# Fitting a minibinder to a Streptomyces proteinase inhibitor

How does a small helical protein hold on to a surface that mixes charged side chains, exposed backbone, a nonpolar patch and proline-rich stretches? Each calls for different chemistry, and any polar group the binder covers needs a partner to replace the water it loses. That is the problem posed by our target, an I66 family serine proteinase inhibitor from Streptomyces.

Target sequence: MSTKQLHIDGKPVAAEKGTLVVGGSAEGARWQIERQPQHGQNAYTITRDGSNEGWVAPDGAGRPITVRPLITTKSLPPHHPNNQLWQISPLDQGGHSITSLANELSAGVGGPDSSGSQPIVLGNGGTSSVVITNA

Our starting minibinder, 89 residues long: NNNILSADEEFNQYRRVYEQLMEGMAQVEAEMKEMPERLPELQAERAILLKYMRRLIKMMERLLKDGDPSEEDRRVLREMIRRLREKLQ

In silico complex, binder last:
Amino acid sequence: MSTKQLHIDGKPVAAEKGTLVVGGSAEGARWQIERQPQHGQNAYTITRDGSNEGWVAPDGAGRPITVRPLITTKSLPPHHPNNQLWQISPLDQGGHSITSLANELSAGVGGPDSSGSQPIVLGNGGTSSVVITNA
Amino acid sequence: NNNILSADEEFNQYRRVYEQLMEGMAQVEAEMKEMPERLPELQAERAILLKYMRRLIKMMERLLKDGDPSEEDRRVLREMIRRLREKLQ
Repeated sequence: MSTKQLHIDGKPVAAEKGTLVVGGSAEGARWQIERQPQHGQNAYTITRDGSNEGWVAPDGAGRPITVRPLITTKSLPPHHPNNQLWQISPLDQGGHSITSLANELSAGVGGPDSSGSQPIVLGNGGTSSVVITNA
Repeated sequence: NNNILSADEEFNQYRRVYEQLMEGMAQVEAEMKEMPERLPELQAERAILLKYMRRLIKMMERLLKDGDPSEEDRRVLREMIRRLREKLQ
């Protein structure tokens, strides 16, 4: 089973309107975490279960991680651009950091928006501890 | 490592990439025979696939060394590594 649920501070990680969020009215999403060994020792894609939509790093620090259809070459195996690849590493306090291969910035929780949901931002939000469990 | 994926999950994901690599290399090799005018481009594509094969071997070896795959999956991993190494010679 490769389907996972992700939590930060006990709150589910989900997509809302193409943006990765924690908290508010969002329910946890089910994610496929897949190694992409052609891209190195610590390279993963993270996609919505049953979908080609996955985590895409924003162009600049402090901006939300988006969830969009992943774009690859048509080659075999496909080549993934670095902004669709993630490093996942254990943290001393438990959980995992998630870091973009594009810029080596880490996923963190931004300030709540008007709905109470907190976007997950790349850089400038610290390094969140992400708890990954089987769904 | 670190409990994200079980050994069985890693094995299945590596086997999928292995199958893609073998199919992709066969396709490039066939095109090199049929389209000599594209040879420089196809040699570059082949070089990328060889790099990917080397990376996959390292990941499979790490799974054998540090993971806990079943005895059957260990046998399949060793065979895939052997075949990849043949392509790299």

The binder meets the target with its N-terminal loop and first two helices. In each round, a script makes substitutions in the best binder so far, the incumbent. All structures and effects here come from computation, not from experiment.

## 1. p.Ile4Asp/p.Leu5Asp

We begin with p.Ile4Asp/p.Leu5Asp, which is predicted to be very harmful. In the binder's loop, Ile4 rests against target Tyr44, Ile88, His96 and Ile132, while Leu5 lies on target Arg35. The variant has no reliable bound structure, so its contacts are unknown. Plausibly, a largely nonpolar patch cannot repay the cost of stripping water from a carboxylate.

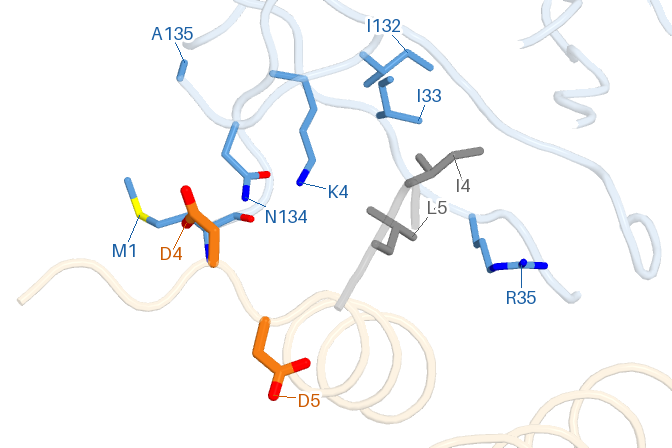
Here p.Ile4Asp/p.Leu5Asp is overlaid on the earlier pose near target Lys4, Ile33, Arg35 and Ile132, with old side chains gray, new ones orange and target residues blue. Dashes in these pictures mark polar contacts in a single prediction; some don't hold up in repeat predictions, and the text doesn't count them.

## 2. p.Asn2Phe/p.Glu10Gln/p.Gln20Ile

With p.Asn2Phe/p.Glu10Gln/p.Gln20Ile, we expect a weaker binder. Phe2 still covers target Pro90 but cannot make asparagine's hydrogen bond to His96. On helix 1, Gln10 gives up the salt bridge to target Arg35, and Ile20 shifts from target Leu76 and Pro77 to Pro78. The two lost polar links may both contribute.

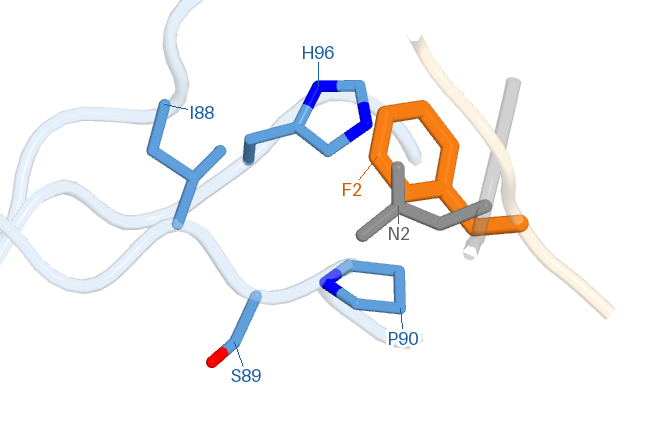
The p.Asn2Phe site is shown beside target Pro90 and His96.

## 3. p.Arg16Gln/p.Tyr52Trp/p.Met59Glu

Next, p.Arg16Gln/p.Tyr52Trp/p.Met59Glu is expected to give a much weaker binder. Gln16 loses the salt bridge to target Glu34. On helix 2, Trp52 trades a hydrogen bond with target His79 for one with the Gln38 backbone. Glu59 gains a salt bridge to target Arg35, but puts charge against Pro37, which may offset that gain.

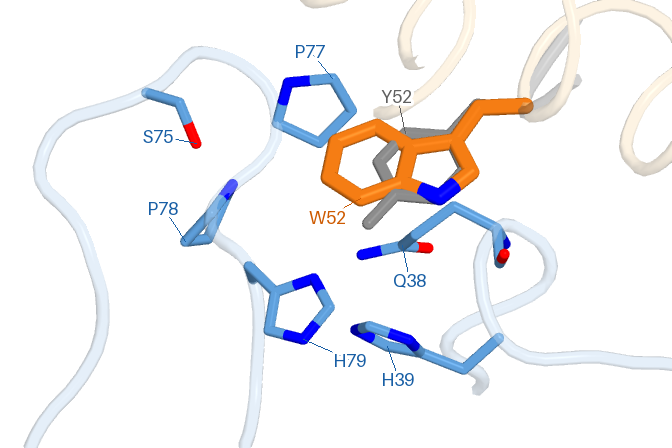
We see p.Tyr52Trp among target Gln38, Pro77 and His79.

## 4. p.Glu10Asp/p.Met59Leu

The pair p.Glu10Asp/p.Met59Leu is predicted to be helpful. Asp10 keeps the salt bridge to target Arg35 with a shorter side chain. Leu59 lets go of that arginine but stays on target Pro37 and Gln41. Both new side chains are less flexible, so perhaps they give up less freedom on binding. The pair enters the incumbent together.

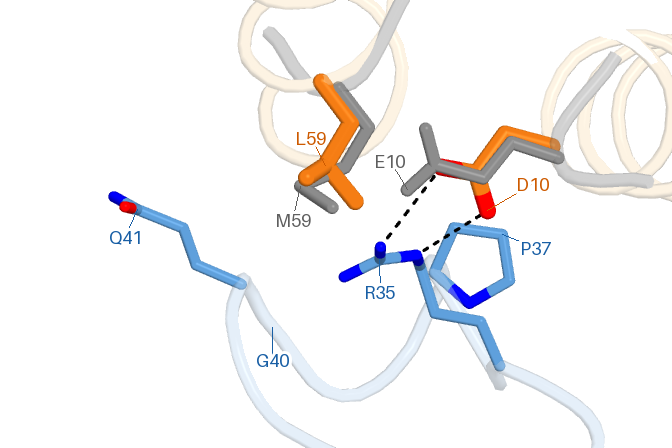
The substitutions p.Glu10Asp/p.Met59Leu appear with target Arg35, Pro37 and Gln41.

## 5. p.Leu21Phe/p.Tyr52Glu/p.Arg62Asn

From p.Leu21Phe/p.Tyr52Glu/p.Arg62Asn we expect a stronger binder. Phe21, on helix 1, retains target Pro77 and adds Gln38. Glu52 leaves that proline but still hydrogen-bonds to target His79. Asn62, on helix 2, drops arginine's hydrogen bond to target Gln41. One reading is that Phe21 supplies the ring against the proline while Glu52 serves the histidine, although no substitution is isolated. All three are carried forward.

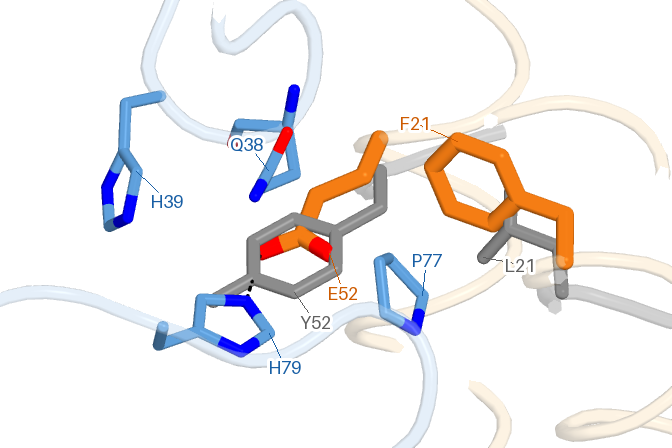
This view shows p.Leu21Phe/p.Tyr52Glu around target Gln38, Pro77 and His79.

## 6. p.Glu9Tyr/p.Leu49Phe

Introducing p.Glu9Tyr/p.Leu49Phe is predicted to be severely harmful. In the incumbent, Glu9 on helix 1 forms a salt bridge with target Lys4, and Leu49 on helix 2 only grazes target Leu76 and Pro77. No dependable pose emerges for the variant, so lost charge and added bulk remain only possible explanations.

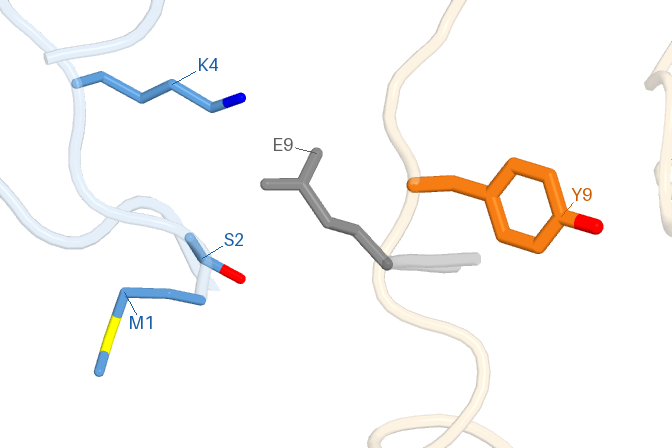
The p.Glu9Tyr variant is superposed on the earlier pose near target Ser2 and Lys4.

## 7. p.Arg16Trp/p.Gln20His

A weaker binder is expected from p.Arg16Trp/p.Gln20His. Arg16, by now only brushing target Glu34 and Arg35, gives way to a tryptophan on target Pro78. His20 keeps glutamine's contacts with target Leu76 and Pro77. Elsewhere, binder Leu5 and Asp10 stop packing against target Arg35, which may outweigh the new ring contact.

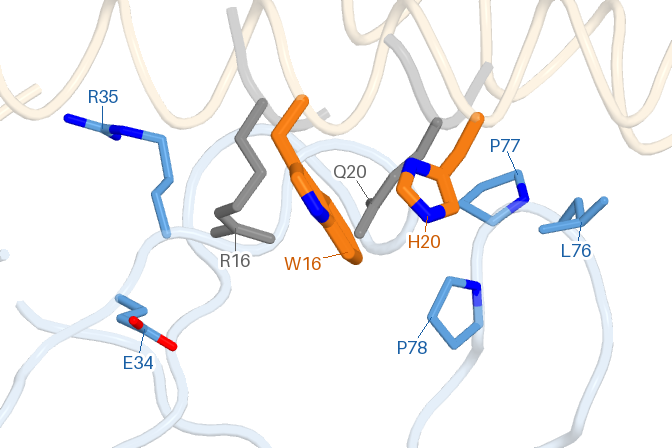
Target Glu34, Arg35, Leu76, Pro77 and Pro78 surround p.Arg16Trp/p.Gln20His.

## 8. p.Gln20Ile/p.Glu52Tyr

The combination p.Gln20Ile/p.Glu52Tyr is predicted to be highly harmful. Ile20 holds target Pro77 but loses Leu76. Tyr52 returns to that proline without recovering the hydrogen bond it originally made to target His79. With Phe21 now nearby, tyrosine may no longer sit as it did: a residue's value can depend on its neighbors.

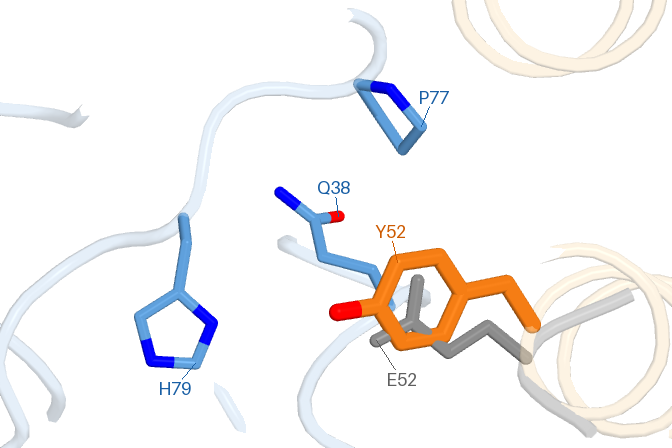
Here is p.Glu52Tyr with target Gln38, Pro77 and His79.

## 9. p.Gln20Arg/p.Gln27Val/p.Lys58Met

For p.Gln20Arg/p.Gln27Val/p.Lys58Met, the expectation is a weaker binder. Arg20 keeps target Pro77 but leaves Leu76, and Val27 loses a marginal contact with the same leucine. Met58 lies against target Gln41 as lysine did. Poorer coverage of the leucine may be the cost, even though binder Arg16 regains its salt bridge to target Glu34.

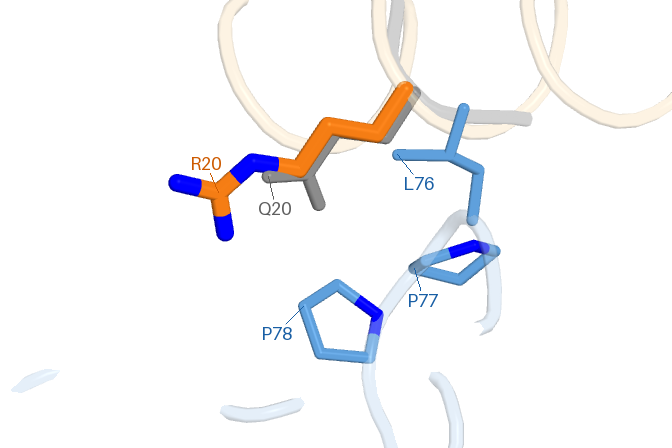
The p.Gln20Arg site is drawn beside target Leu76, Pro77 and Pro78.

## 10. p.Arg16Asn/p.Glu23Phe/p.Glu52Phe

Making p.Arg16Asn/p.Glu23Phe/p.Glu52Phe is expected to leave a far weaker binder. Asn16 has no lasting target contact, and Phe23 simply takes over glutamate's place on target Leu76. Phe52 touches target Gln38, Pro77 and His79, but its ring cannot replace glutamate's hydrogen bond to the histidine, a plausible liability. Binder Tyr14 also slips off target Pro37.

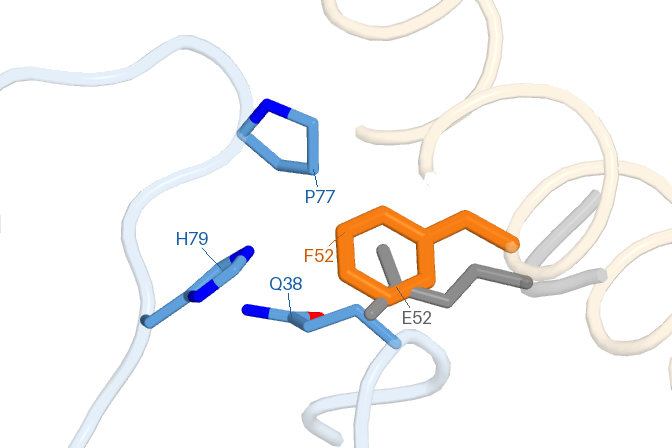
Target Gln38, Pro77 and His79 frame p.Glu52Phe.

## 11. p.Arg55Asn/p.Leu59Val

On helix 2, p.Arg55Asn/p.Leu59Val is predicted to be very harmful. Asn55 preserves the hydrogen bond to the target's Gln38 backbone but loses the one to Gln41. Val59 touches target Gly40 and Gln41 and no longer reaches Pro37. Valine is shorter than leucine and less suited to a helix, and either could matter.

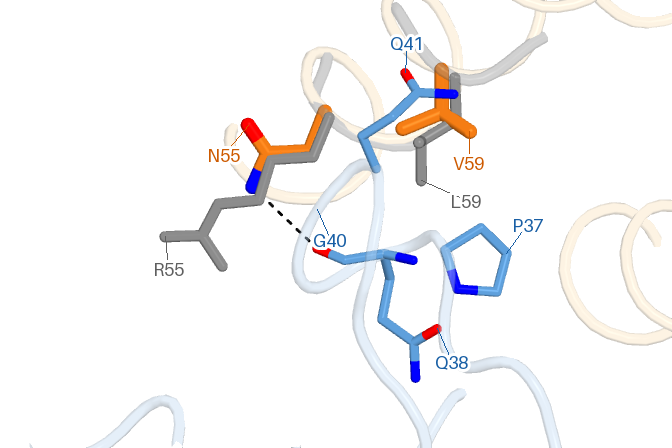
With the old binder overlaid on the new pose, p.Arg55Asn/p.Leu59Val is seen near target Pro37, Gln38, Gly40 and Gln41.

## 12. p.Gln20Asp/p.Asn62Ser

The substitutions p.Gln20Asp/p.Asn62Ser are predicted to be harmless, with no clear gain. Asp20 maintains contact with both target Leu76 and Pro77, and Ser62 gives up only a faint touch on target Gln41. Little changes at the interface, and the incumbent stays.

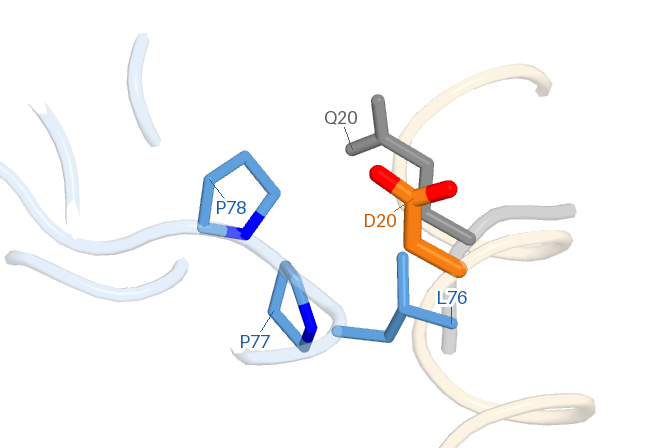
We see p.Gln20Asp next to target Leu76, Pro77 and Pro78.

## 13. p.Ile4Pro/p.Arg55Asn

With p.Ile4Pro/p.Arg55Asn, we expect a binder about as strong as the incumbent, which we keep. Pro4 loses the backbone hydrogen bond to target Lys4 and touches only Tyr44 and Ile88. Asn55 now bonds to the target's Pro37 backbone. New contacts, from binder Asn3 to target Arg35 and binder Leu5 to target Ile33, may compensate. Since Asn55 is tolerated here, suspicion in round 11 falls more on Val59.

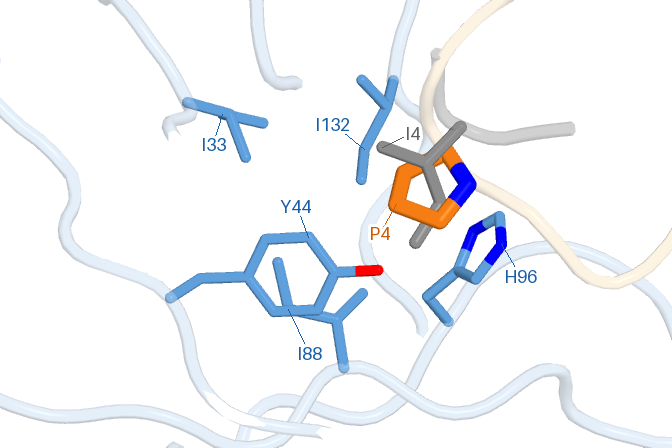
The p.Ile4Pro site faces target Ile33, Tyr44, Ile88, His96 and Ile132.

## 14. p.Gln13Val/p.Lys58Asn

The prediction for p.Gln13Val/p.Lys58Asn is harmless but no better, so neither is retained. On helix 1, Val13 exchanges hydrogen bonds to target Ser2 and the Ile33 and Arg35 backbone for packing on Pro37. Asn58 scarcely reaches target Gln41. The losses may be balanced as binder Glu9 bonds to target Ser2 and binder Arg16 pairs with target Glu34.

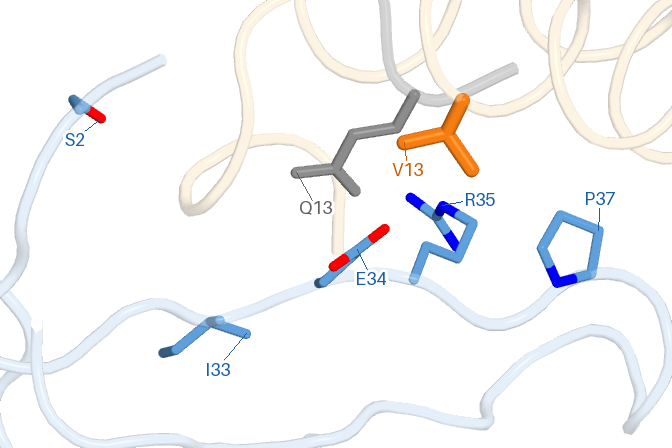
This view places p.Gln13Val among target Ser2, Ile33, Arg35 and Pro37.

## 15. p.Glu9Gln/p.Lys58His

Applying p.Glu9Gln/p.Lys58His is predicted to be harmful. Gln9 reduces the salt bridge with target Lys4 to a hydrogen bond, while His58 keeps lysine's contact with target Gln41. Because glutamine nearly matches glutamate in shape, the missing charge is the likelier cause.

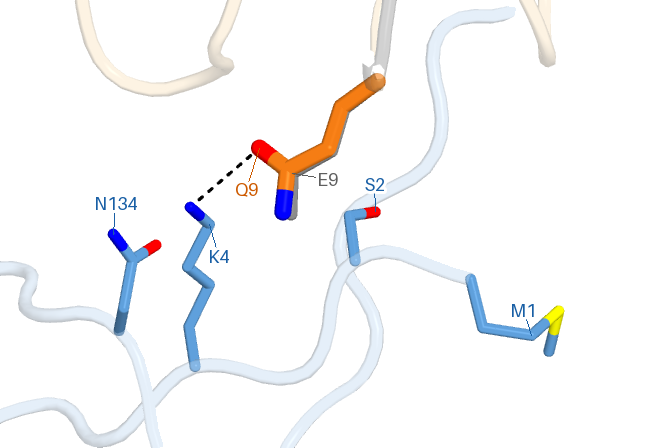
Target Ser2 and Lys4 are drawn beside p.Glu9Gln.

## 16. p.Arg16Lys/p.Leu59Asp/p.Val76Ala

We expect a much weaker binder from p.Arg16Lys/p.Leu59Asp/p.Val76Ala. Lys16 remains peripheral, and binder position 76, on helix 3, has no stable target contact before or after. Asp59 keeps target Gln41 but loses Pro37. As with valine and glutamate, the result suggests that this position wants a nonpolar side chain long enough to cover the proline.

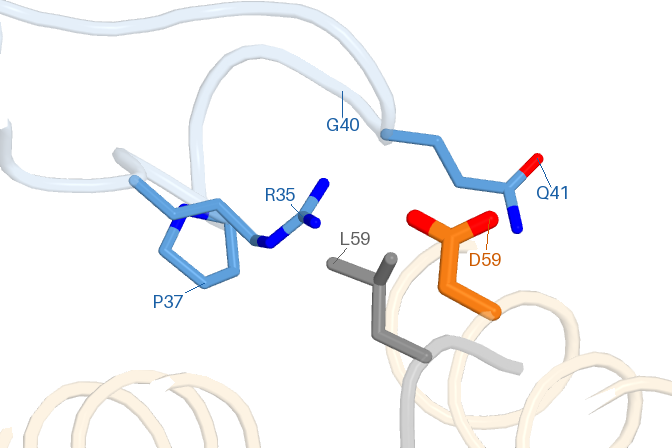
Here p.Leu59Asp appears with target Arg35, Pro37, Gly40 and Gln41.

## 17. p.Leu49Tyr/p.Glu52Ser

The pair p.Leu49Tyr/p.Glu52Ser is predicted to be strongly harmful. Tyr49 turns a slight contact with target Leu76 into packing and a hydrogen bond to its backbone. Ser52, however, hardly reaches target Gln38 or His79, and binder Gln13 loses bonds to target Ser2 and Ile33. Serine's short reach may be to blame, or a bulky ring at position 49.

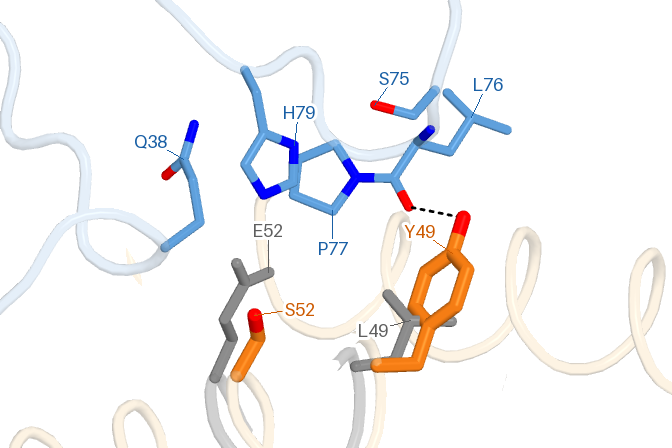
The substitutions p.Leu49Tyr/p.Glu52Ser are shown with target Gln38, Leu76, Pro77 and His79.

## What this target asks of a binder

The best design is the incumbent from round 5, carrying p.Glu10Asp/p.Leu21Phe/p.Tyr52Glu/p.Met59Leu/p.Arg62Asn. Its interface is confidently modelled, and it is expected to be a much stronger binder than the starting design.

Its sequence: NNNILSADEDFNQYRRVYEQFMEGMAQVEAEMKEMPERLPELQAERAILLKEMRRLIKLMENLLKDGDPSEEDRRVLREMIRRLREKLQ

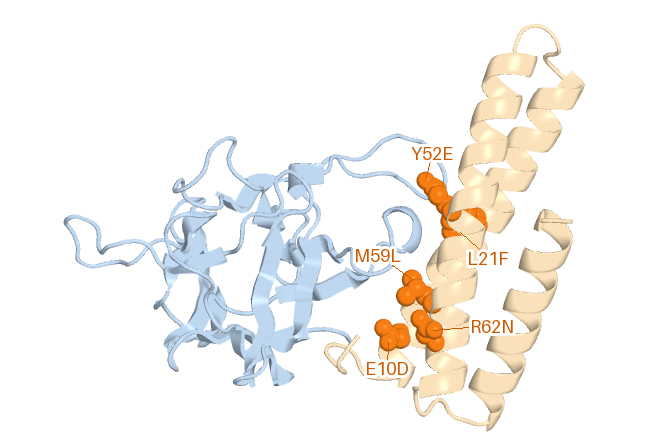
The whole final complex has the target in pale blue, the binder in pale orange and side chains that differ from the start as orange spheres.

The predictions favor acids at binder positions 9 and 10, facing target Lys4 and Arg35, and glutamate at 52, bonding to target His79. Between them they favor nonpolar cover: binder Leu59 joins Tyr14, Val17 and Leu56 on target Pro37, while binder Phe21 lies on target Gln38 and Pro77. In the binder's loop, position 4 takes isoleucine, or apparently proline, against target Tyr44 and Ile88. Binder positions 13, 55 and 62 look more forgiving, and position 20 accepts glutamine or aspartate against target Leu76 and Pro77.

The predictions argue against acids at binder positions 4 and 5, neutralizing 9 or 10, rings at 49, rings or serine at 52, and short or charged side chains at 59. Because every substitution came with others, these preferences remain inferences from combinations.